Substitutions in a minibinder against a Fur family regulator

The target was a Fur family transcriptional regulator from Cytophagales.

Target sequence: MEKSFSEIKELLISKGLKATHQRIVIYHLLFNSFEHPTAELLFEKLKINNPSISLGTVYKTLDTFVQTGLAEKVLSETGSYRYDANLNSHHHIYYTDTKEIVDFYDSELQELIIAFFKKKSIPNLKIKDFKLQIQGEKVDIAEKSN

Starting minibinder sequence: NKKDEAELAFFQQYRREAIADLRRLKRMLAKAGGRLTRRELREDIAIFRQSIKLLSKHLVMVKAAMRRKAAQ

Backbone model:
Amino acid sequence: MEKSFSEIKELLISKGLKATHQRIVIYHLLFNSFEHPTAELLFEKLKINNPSISLGTVYKTLDTFVQTGLAEKVLSETGSYRYDANLNSHHHIYYTDTKEIVDFYDSELQELIIAFFKKKSIPNLKIKDFKLQIQGEKVDIAEKSN
Amino acid sequence: NKKDEAELAFFQQYRREAIADLRRLKRMLAKAGGRLTRRELREDIAIFRQSIKLLSKHLVMVKAAMRRKAAQ
Repeated sequence: MEKSFSEIKELLISKGLKATHQRIVIYHLLFNSFEHPTAELLFEKLKINNPSISLGTVYKTLDTFVQTGLAEKVLSETGSYRYDANLNSHHHIYYTDTKEIVDFYDSELQELIIAFFKKKSIPNLKIKDFKLQIQGEKVDIAEKSN
Repeated sequence: NKKDEAELAFFQQYRREAIADLRRLKRMLAKAGGRLTRRELREDIAIFRQSIKLLSKHLVMVKAAMRRKAAQ
């Protein structure tokens, strides 16, 4: 679900951060990205409208987001870090037969849900988040060659 | 164009607020007595100065993009 700059500003403040310009624009870009970008990818996209923000500032800002719980940092198999801001937007698959709980996220599903609530607003509600719980039985899937 | 105008309006208002906050912080520093309080205020002032500098350049880029679209 996309967040506006105003919503990003409010989120940063709620986490005890001063909502500086670089924090707003970096988090807005990270949050609205579904690809778990590297700092370098964020930097390249950012400098189109923010040419004075350095790569060093991007790294420092992302580290602040990780330290405050606004983002996760994941070491990829290629040795570079990737970042994910969608910590509270994970859905869950609950396997009722095995009792396993698996994290689930799909950007197409997110876009469908967002589009639904753009068309069918709920009176007197500001939607902050939504979490789906998908329940089912675990099925052994035949191995597929890729 | 309307998305660009909304972005411009947000960052223009944000810049005005940030400048006002910076002035307030400078006044607080002039009156502050405690060593730890003064250090915190100087850090905040530095943070706001850098933020305003970056924001001002962002506004230049947004305004330039809007002028290019209007002249298309």

All structures and binding effects here were computed, and only experiments could confirm them.

We began with D44Q/L55F, both in the binder's second helix. D44 had formed a salt bridge with target K18, and L55 had rested against target H21. The design ranked far lower than the start, which remained the incumbent, our best design so far. It had no reliable pose, so lost charge and added bulk were both possible causes.

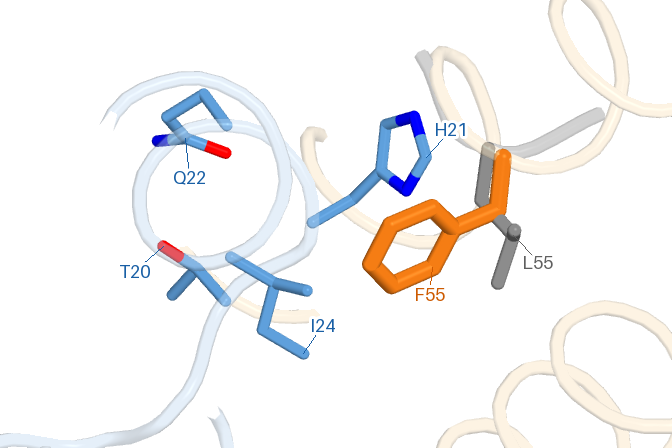
L55F near target T20, H21 and Q22, overlaid on the incumbent's pose, with the old side chain gray, the new one orange and target residues blue. These views use one predicted model apiece and draw its polar contacts as dashes; the discussion ignores those that don't recur across predictions.

D44Q/L55T/M61E changed the same positions plus M61, which had touched target N49. This scored far below the incumbent and could not be placed with confidence. Losing the salt bridge was a shared suspect, though D44Q was never tested alone.

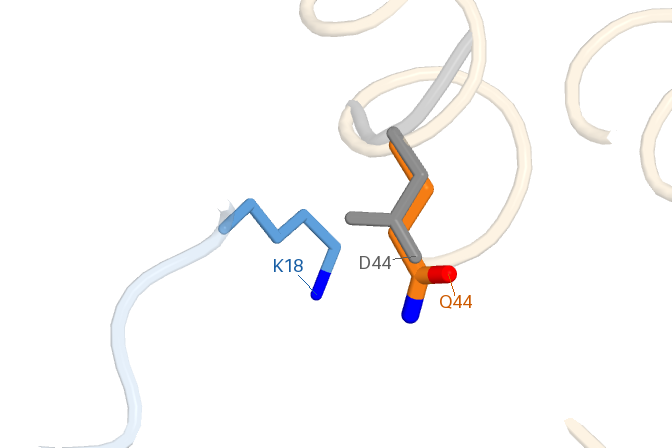
D44Q beside target K18, overlaid on the incumbent's pose.

Next came F11L/D44E/H58Y. Besides the acid facing target K18, it altered F11, which lay against target F5, H21 and V25, and H58, which touched target H21 and hydrogen-bonded to N50 and the N49 backbone. It ranked far worse. Its pose was uncertain, and the effects could not be separated.

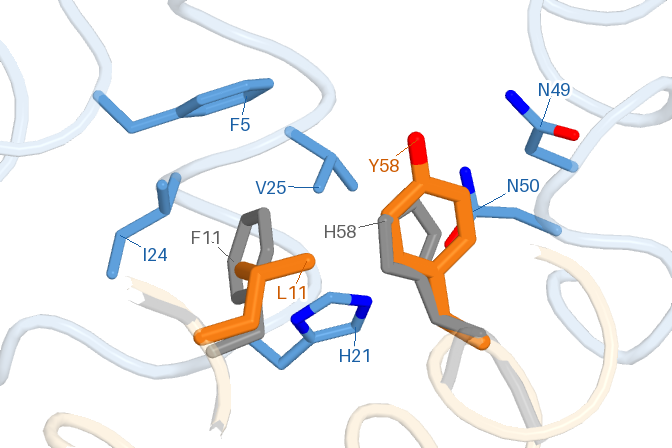
H58Y and F11L overlaid near target F5, H21, V25, N49 and N50.

I47Y replaced a second-helix residue that only grazed target T20. The substitution was predicted to diminish binding greatly. No dependable contacts emerged, but tyrosine may have been too bulky for this spot.

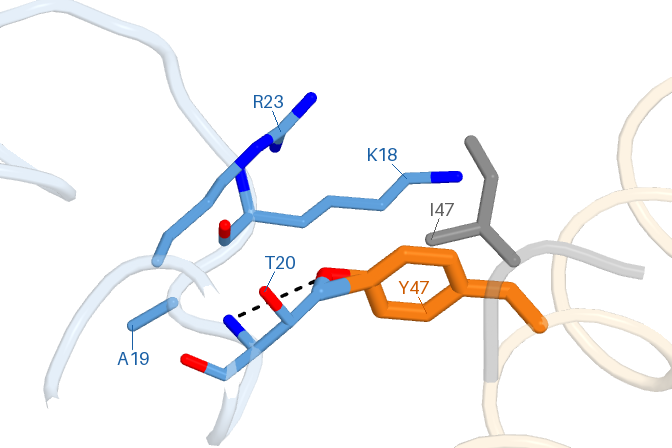
I47Y near target K18, T20 and R23.

Then H58Y was tried alone, at the histidine that met target H21, N49 and N50. It ranked far lower, with no convincing placement. Probably the longer tyrosine could not reproduce the hydrogen-bond geometry of the compact imidazole ring.

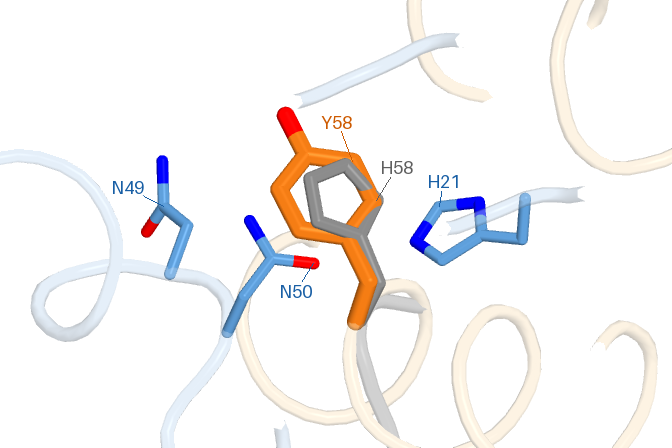
H58Y overlaid near target H21, N49 and N50.

L55R put arginine where leucine had leaned on target H21. The design scored far below the incumbent. Its contacts were unresolved, but a long, positive side chain plausibly fitted poorly beside that ring.

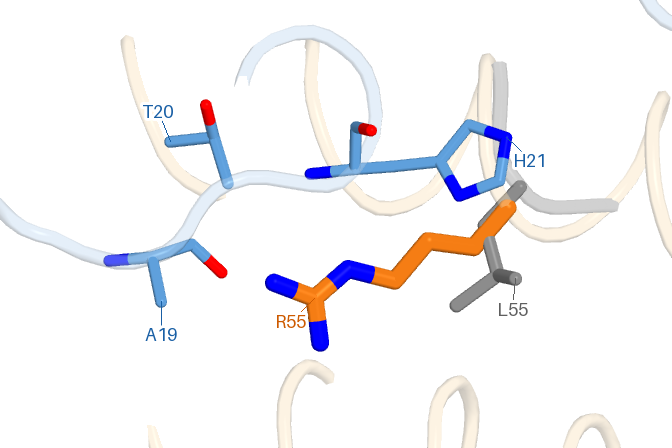
L55R overlaid near target A19, T20 and H21.

E17V/L54Q/K57N spanned the first and second helices. E17 had formed a salt bridge with target K9, L54 had contacted target Q22, S52 and I53, and K57 had hydrogen-bonded to target S52. The result ranked far worse. Losing the charge pair could have contributed, but there was no trustworthy pose to check.

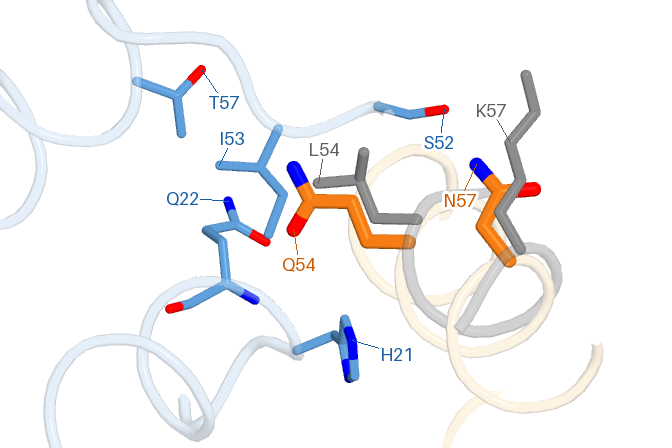
L54Q and K57N overlaid near target Q22, S52 and I53.

In D44P/F48L, both original residues had lain against target K18. The modelled interface deteriorated sharply, leaving the binder's position in doubt. Proline removes the charge and tends to disrupt helices, a plausible cause that this pair did not isolate.

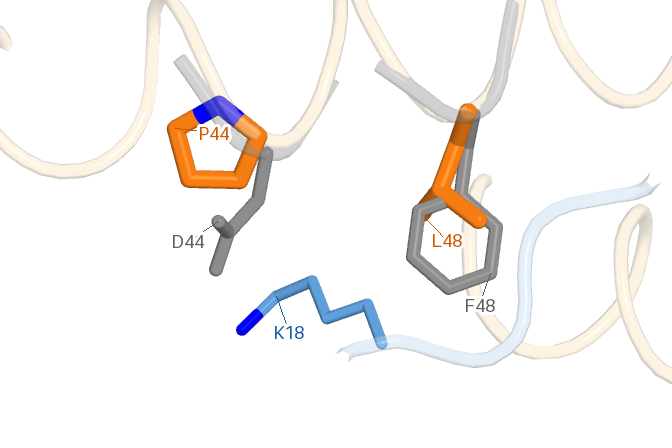
D44P and F48L overlaid beside target K18.

F48T/M61R replaced the ring beside target K18 and the methionine on target N49. It ranked lower than the incumbent. Without a credible pose, the contacts could not say which substitution was responsible.

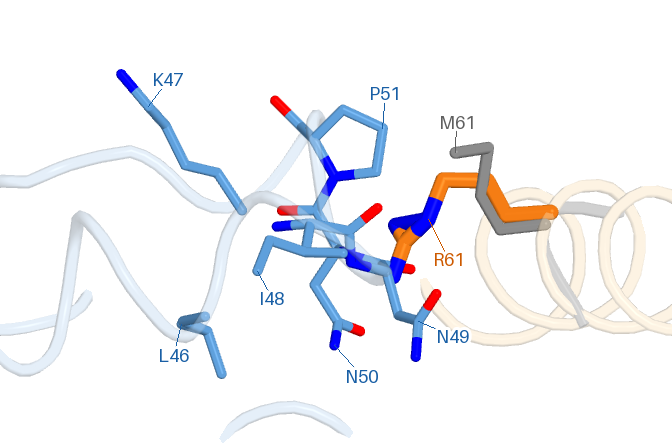
M61R overlaid near target I48, N49, N50 and P51.

F11W enlarged the first-helix ring nestled among target F5, H21 and V25. This design ranked worse. Its placement was unsure, but that patch may have had room for phenylalanine and too little for tryptophan.

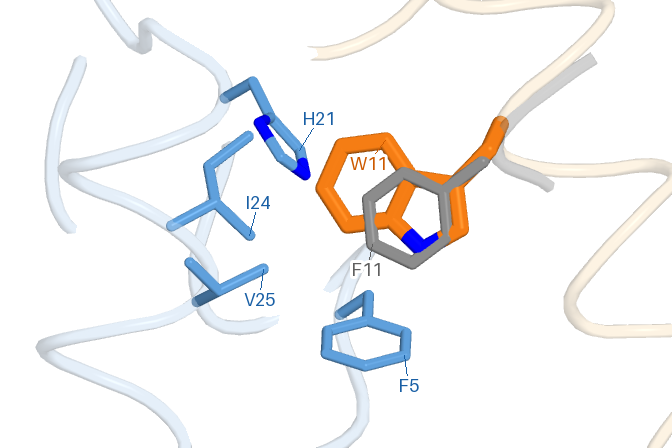
F11W among target F5, H21, I24 and V25.

K57E reversed the charge of the second-helix lysine that hydrogen-bonded to target S52. It scored far above the start and became the incumbent. E57 lay against target P51 and S52 and hydrogen-bonded to both the side chain and backbone of S52. A carboxylate can accept a bond from a backbone NH, which lysine's amine cannot, so it probably suited this loop better. The gain came even though binder Y14 lost contact with target H21 and binder H58 lost its bond to the target N49 backbone.

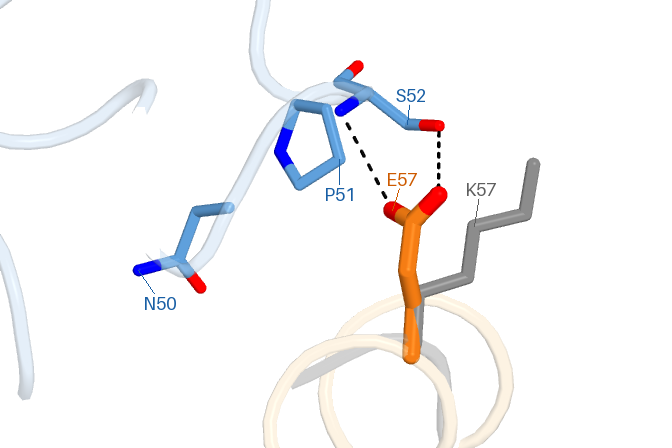
K57E beside target N50, P51 and S52.

With E57 carried forward, E7R/L55K placed positive charges where E7 had touched target F5 and L55 target H21. It ranked far lower. No firm pose was found, but the result echoed L55R, suggesting that long cations suited position 55 poorly. The share due to E7R was unknown.

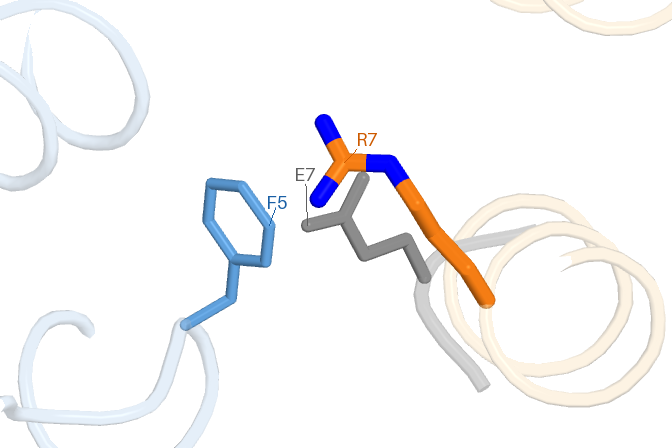
E7R overlaid beside target F5.

I47E/F48T/K53F followed, all in the second helix. In the incumbent, I47 rested on target K18, F48 only brushed it, and K53 had no consistent partner. The design ranked better and took over as incumbent. E47 touched target K18 and T20 and formed a salt bridge with target R23. T48 hydrogen-bonded to target K18, which also paired with binder D21, while F53 skimmed target S52. Polar and acidic groups likely complemented this basic patch, though no single substitution could be credited.

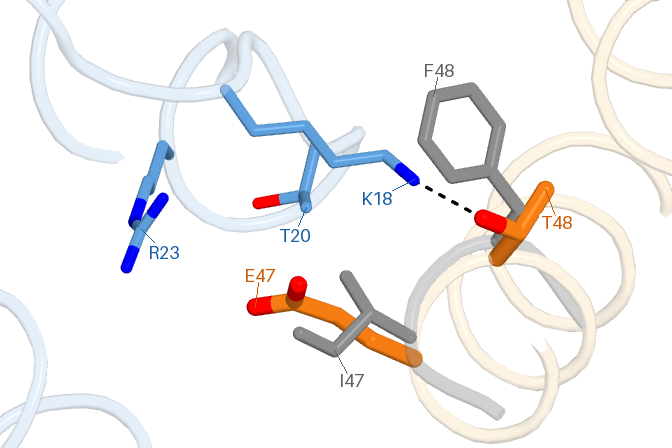
I47E and F48T near target K18, T20 and R23.

On that background came L54F/L55S. L54 had contacted target H21, Q22, S52 and I53, and L55 had contacted target H21. The pair was predicted to boost binding and was carried forward. F54 covered target H21, S52 and I53, and S55 still touched H21. Binder Y14 regained its packing and hydrogen bond with target H21 but left K9, and the binder's D44 backbone bonded to target K18. Binder D21 lost its salt bridge, and binder E47 let go of target T20. Perhaps a larger residue beside a smaller one let the helices settle better around target H21.

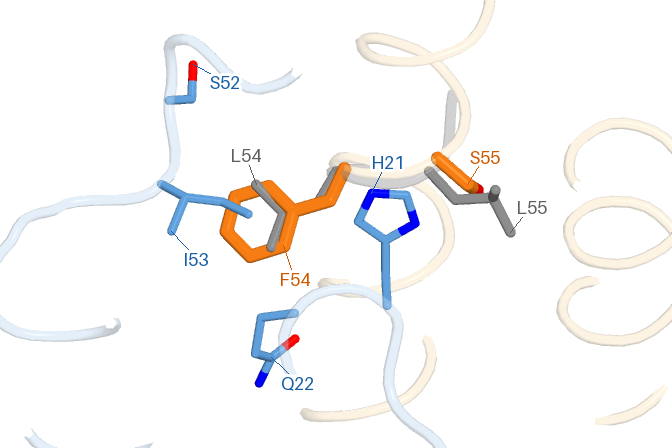
L54F and L55S near target H21, Q22, S52 and I53.

In F10I/D44L/F53M, the old F10 had spread across target F5, S6, K9 and I24, D44 had bonded through its backbone to target K18, and F53 had rested on target S52. This scored far below the incumbent and gave no usable pose. Isoleucine may have covered less of the target than the ring did, but the other substitutions could equally have mattered.

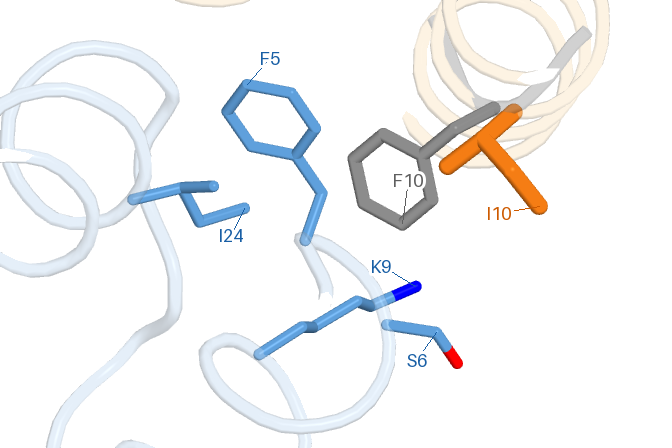
F10I overlaid near target F5, S6, K9 and I24.

K3V/F10D replaced that same ring and a first-helix lysine that scarcely reached target E2. The modelled interface deteriorated. Neither V3 nor D10 kept a stable contact. Binder Y14 shifted from target A19 and H21 to K9 and the S6 backbone, and binder D21 again paired with target K18. The likeliest cause was exchanging a broad hydrophobic contact for a small charged group, although F10D was not isolated.

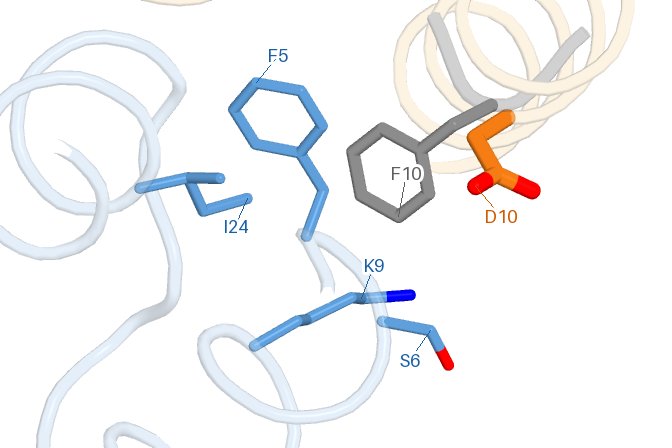
F10D near target F5, S6, K9 and I24.

Y14F/F54Q altered the tyrosine that touched target H21 and I24 and bonded to the A19 and H21 backbone, along with the ring over target H21, S52 and I53. It ranked about level, so the incumbent stayed. F14 lacked those hydrogen bonds but packed against target T20, H21 and I24. Q54 touched target H21 and I53 and hydrogen-bonded to Q22, while binder F53 lost its contact with target S52. Either both substitutions were tolerated or their effects cancelled.

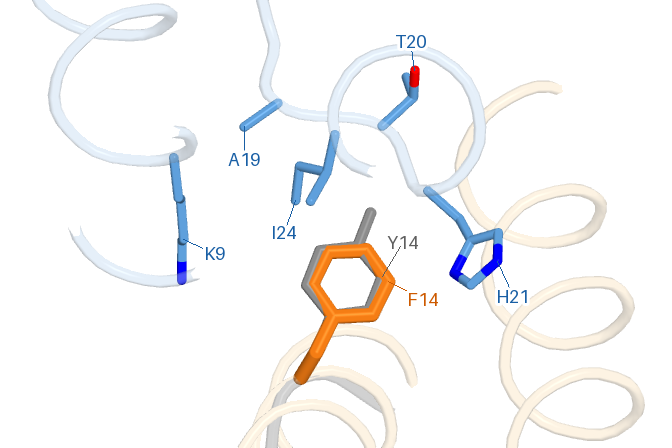
Y14F near target A19, T20, H21 and I24.

The best design overall carried I47E/F48T/K53F/L54F/L55S/K57E. It ranked far higher than the start, and its interface was predicted with confidence.

Its sequence: NKKDEAELAFFQQYRREAIADLRRLKRMLAKAGGRLTRRELREDIAETRQSIFFSSEHLVMVKAAMRRKAAQ

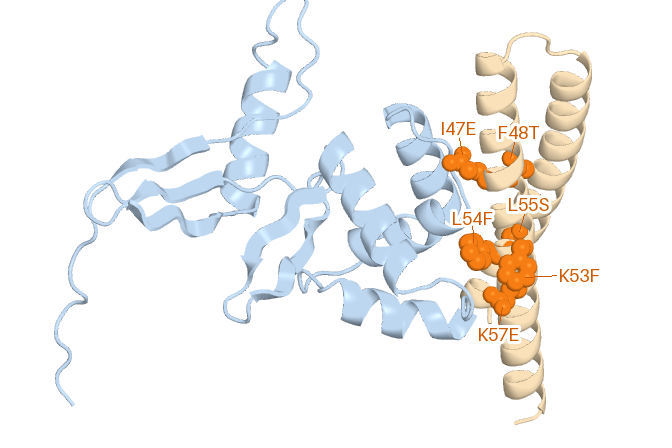
The whole final complex, with the target pale blue, the binder pale orange and side chains that differ from the start as orange spheres.

So what did this target want from a binder? On the binder's first helix, the predictions favored aromatic packing: F10 and F11 against the surface around target F5, I24 and V25, and a ring at position 14 beside target H21, whose hydroxyl may have been dispensable. Binder E7 and E17 flanked these rings, meeting target F5 and K9, though neither was tested alone.

On the second helix, the clearest preferences were glutamate at 57, bonding to target S52, and histidine at 58, beside target H21 and N50. Around target K18 and R23, the predictions favored acidic and polar residues, with D44 retained and E47 and T48 introduced together with F53. Over target H21, they favored phenylalanine at 54 paired with a small serine at 55.

The single substitutions argued against tryptophan at binder position 11, tyrosine at 47 or 58, and arginine at 55. Replacing binder F10 or D44 also always accompanied a lower rank, although that evidence came only from combined substitutions.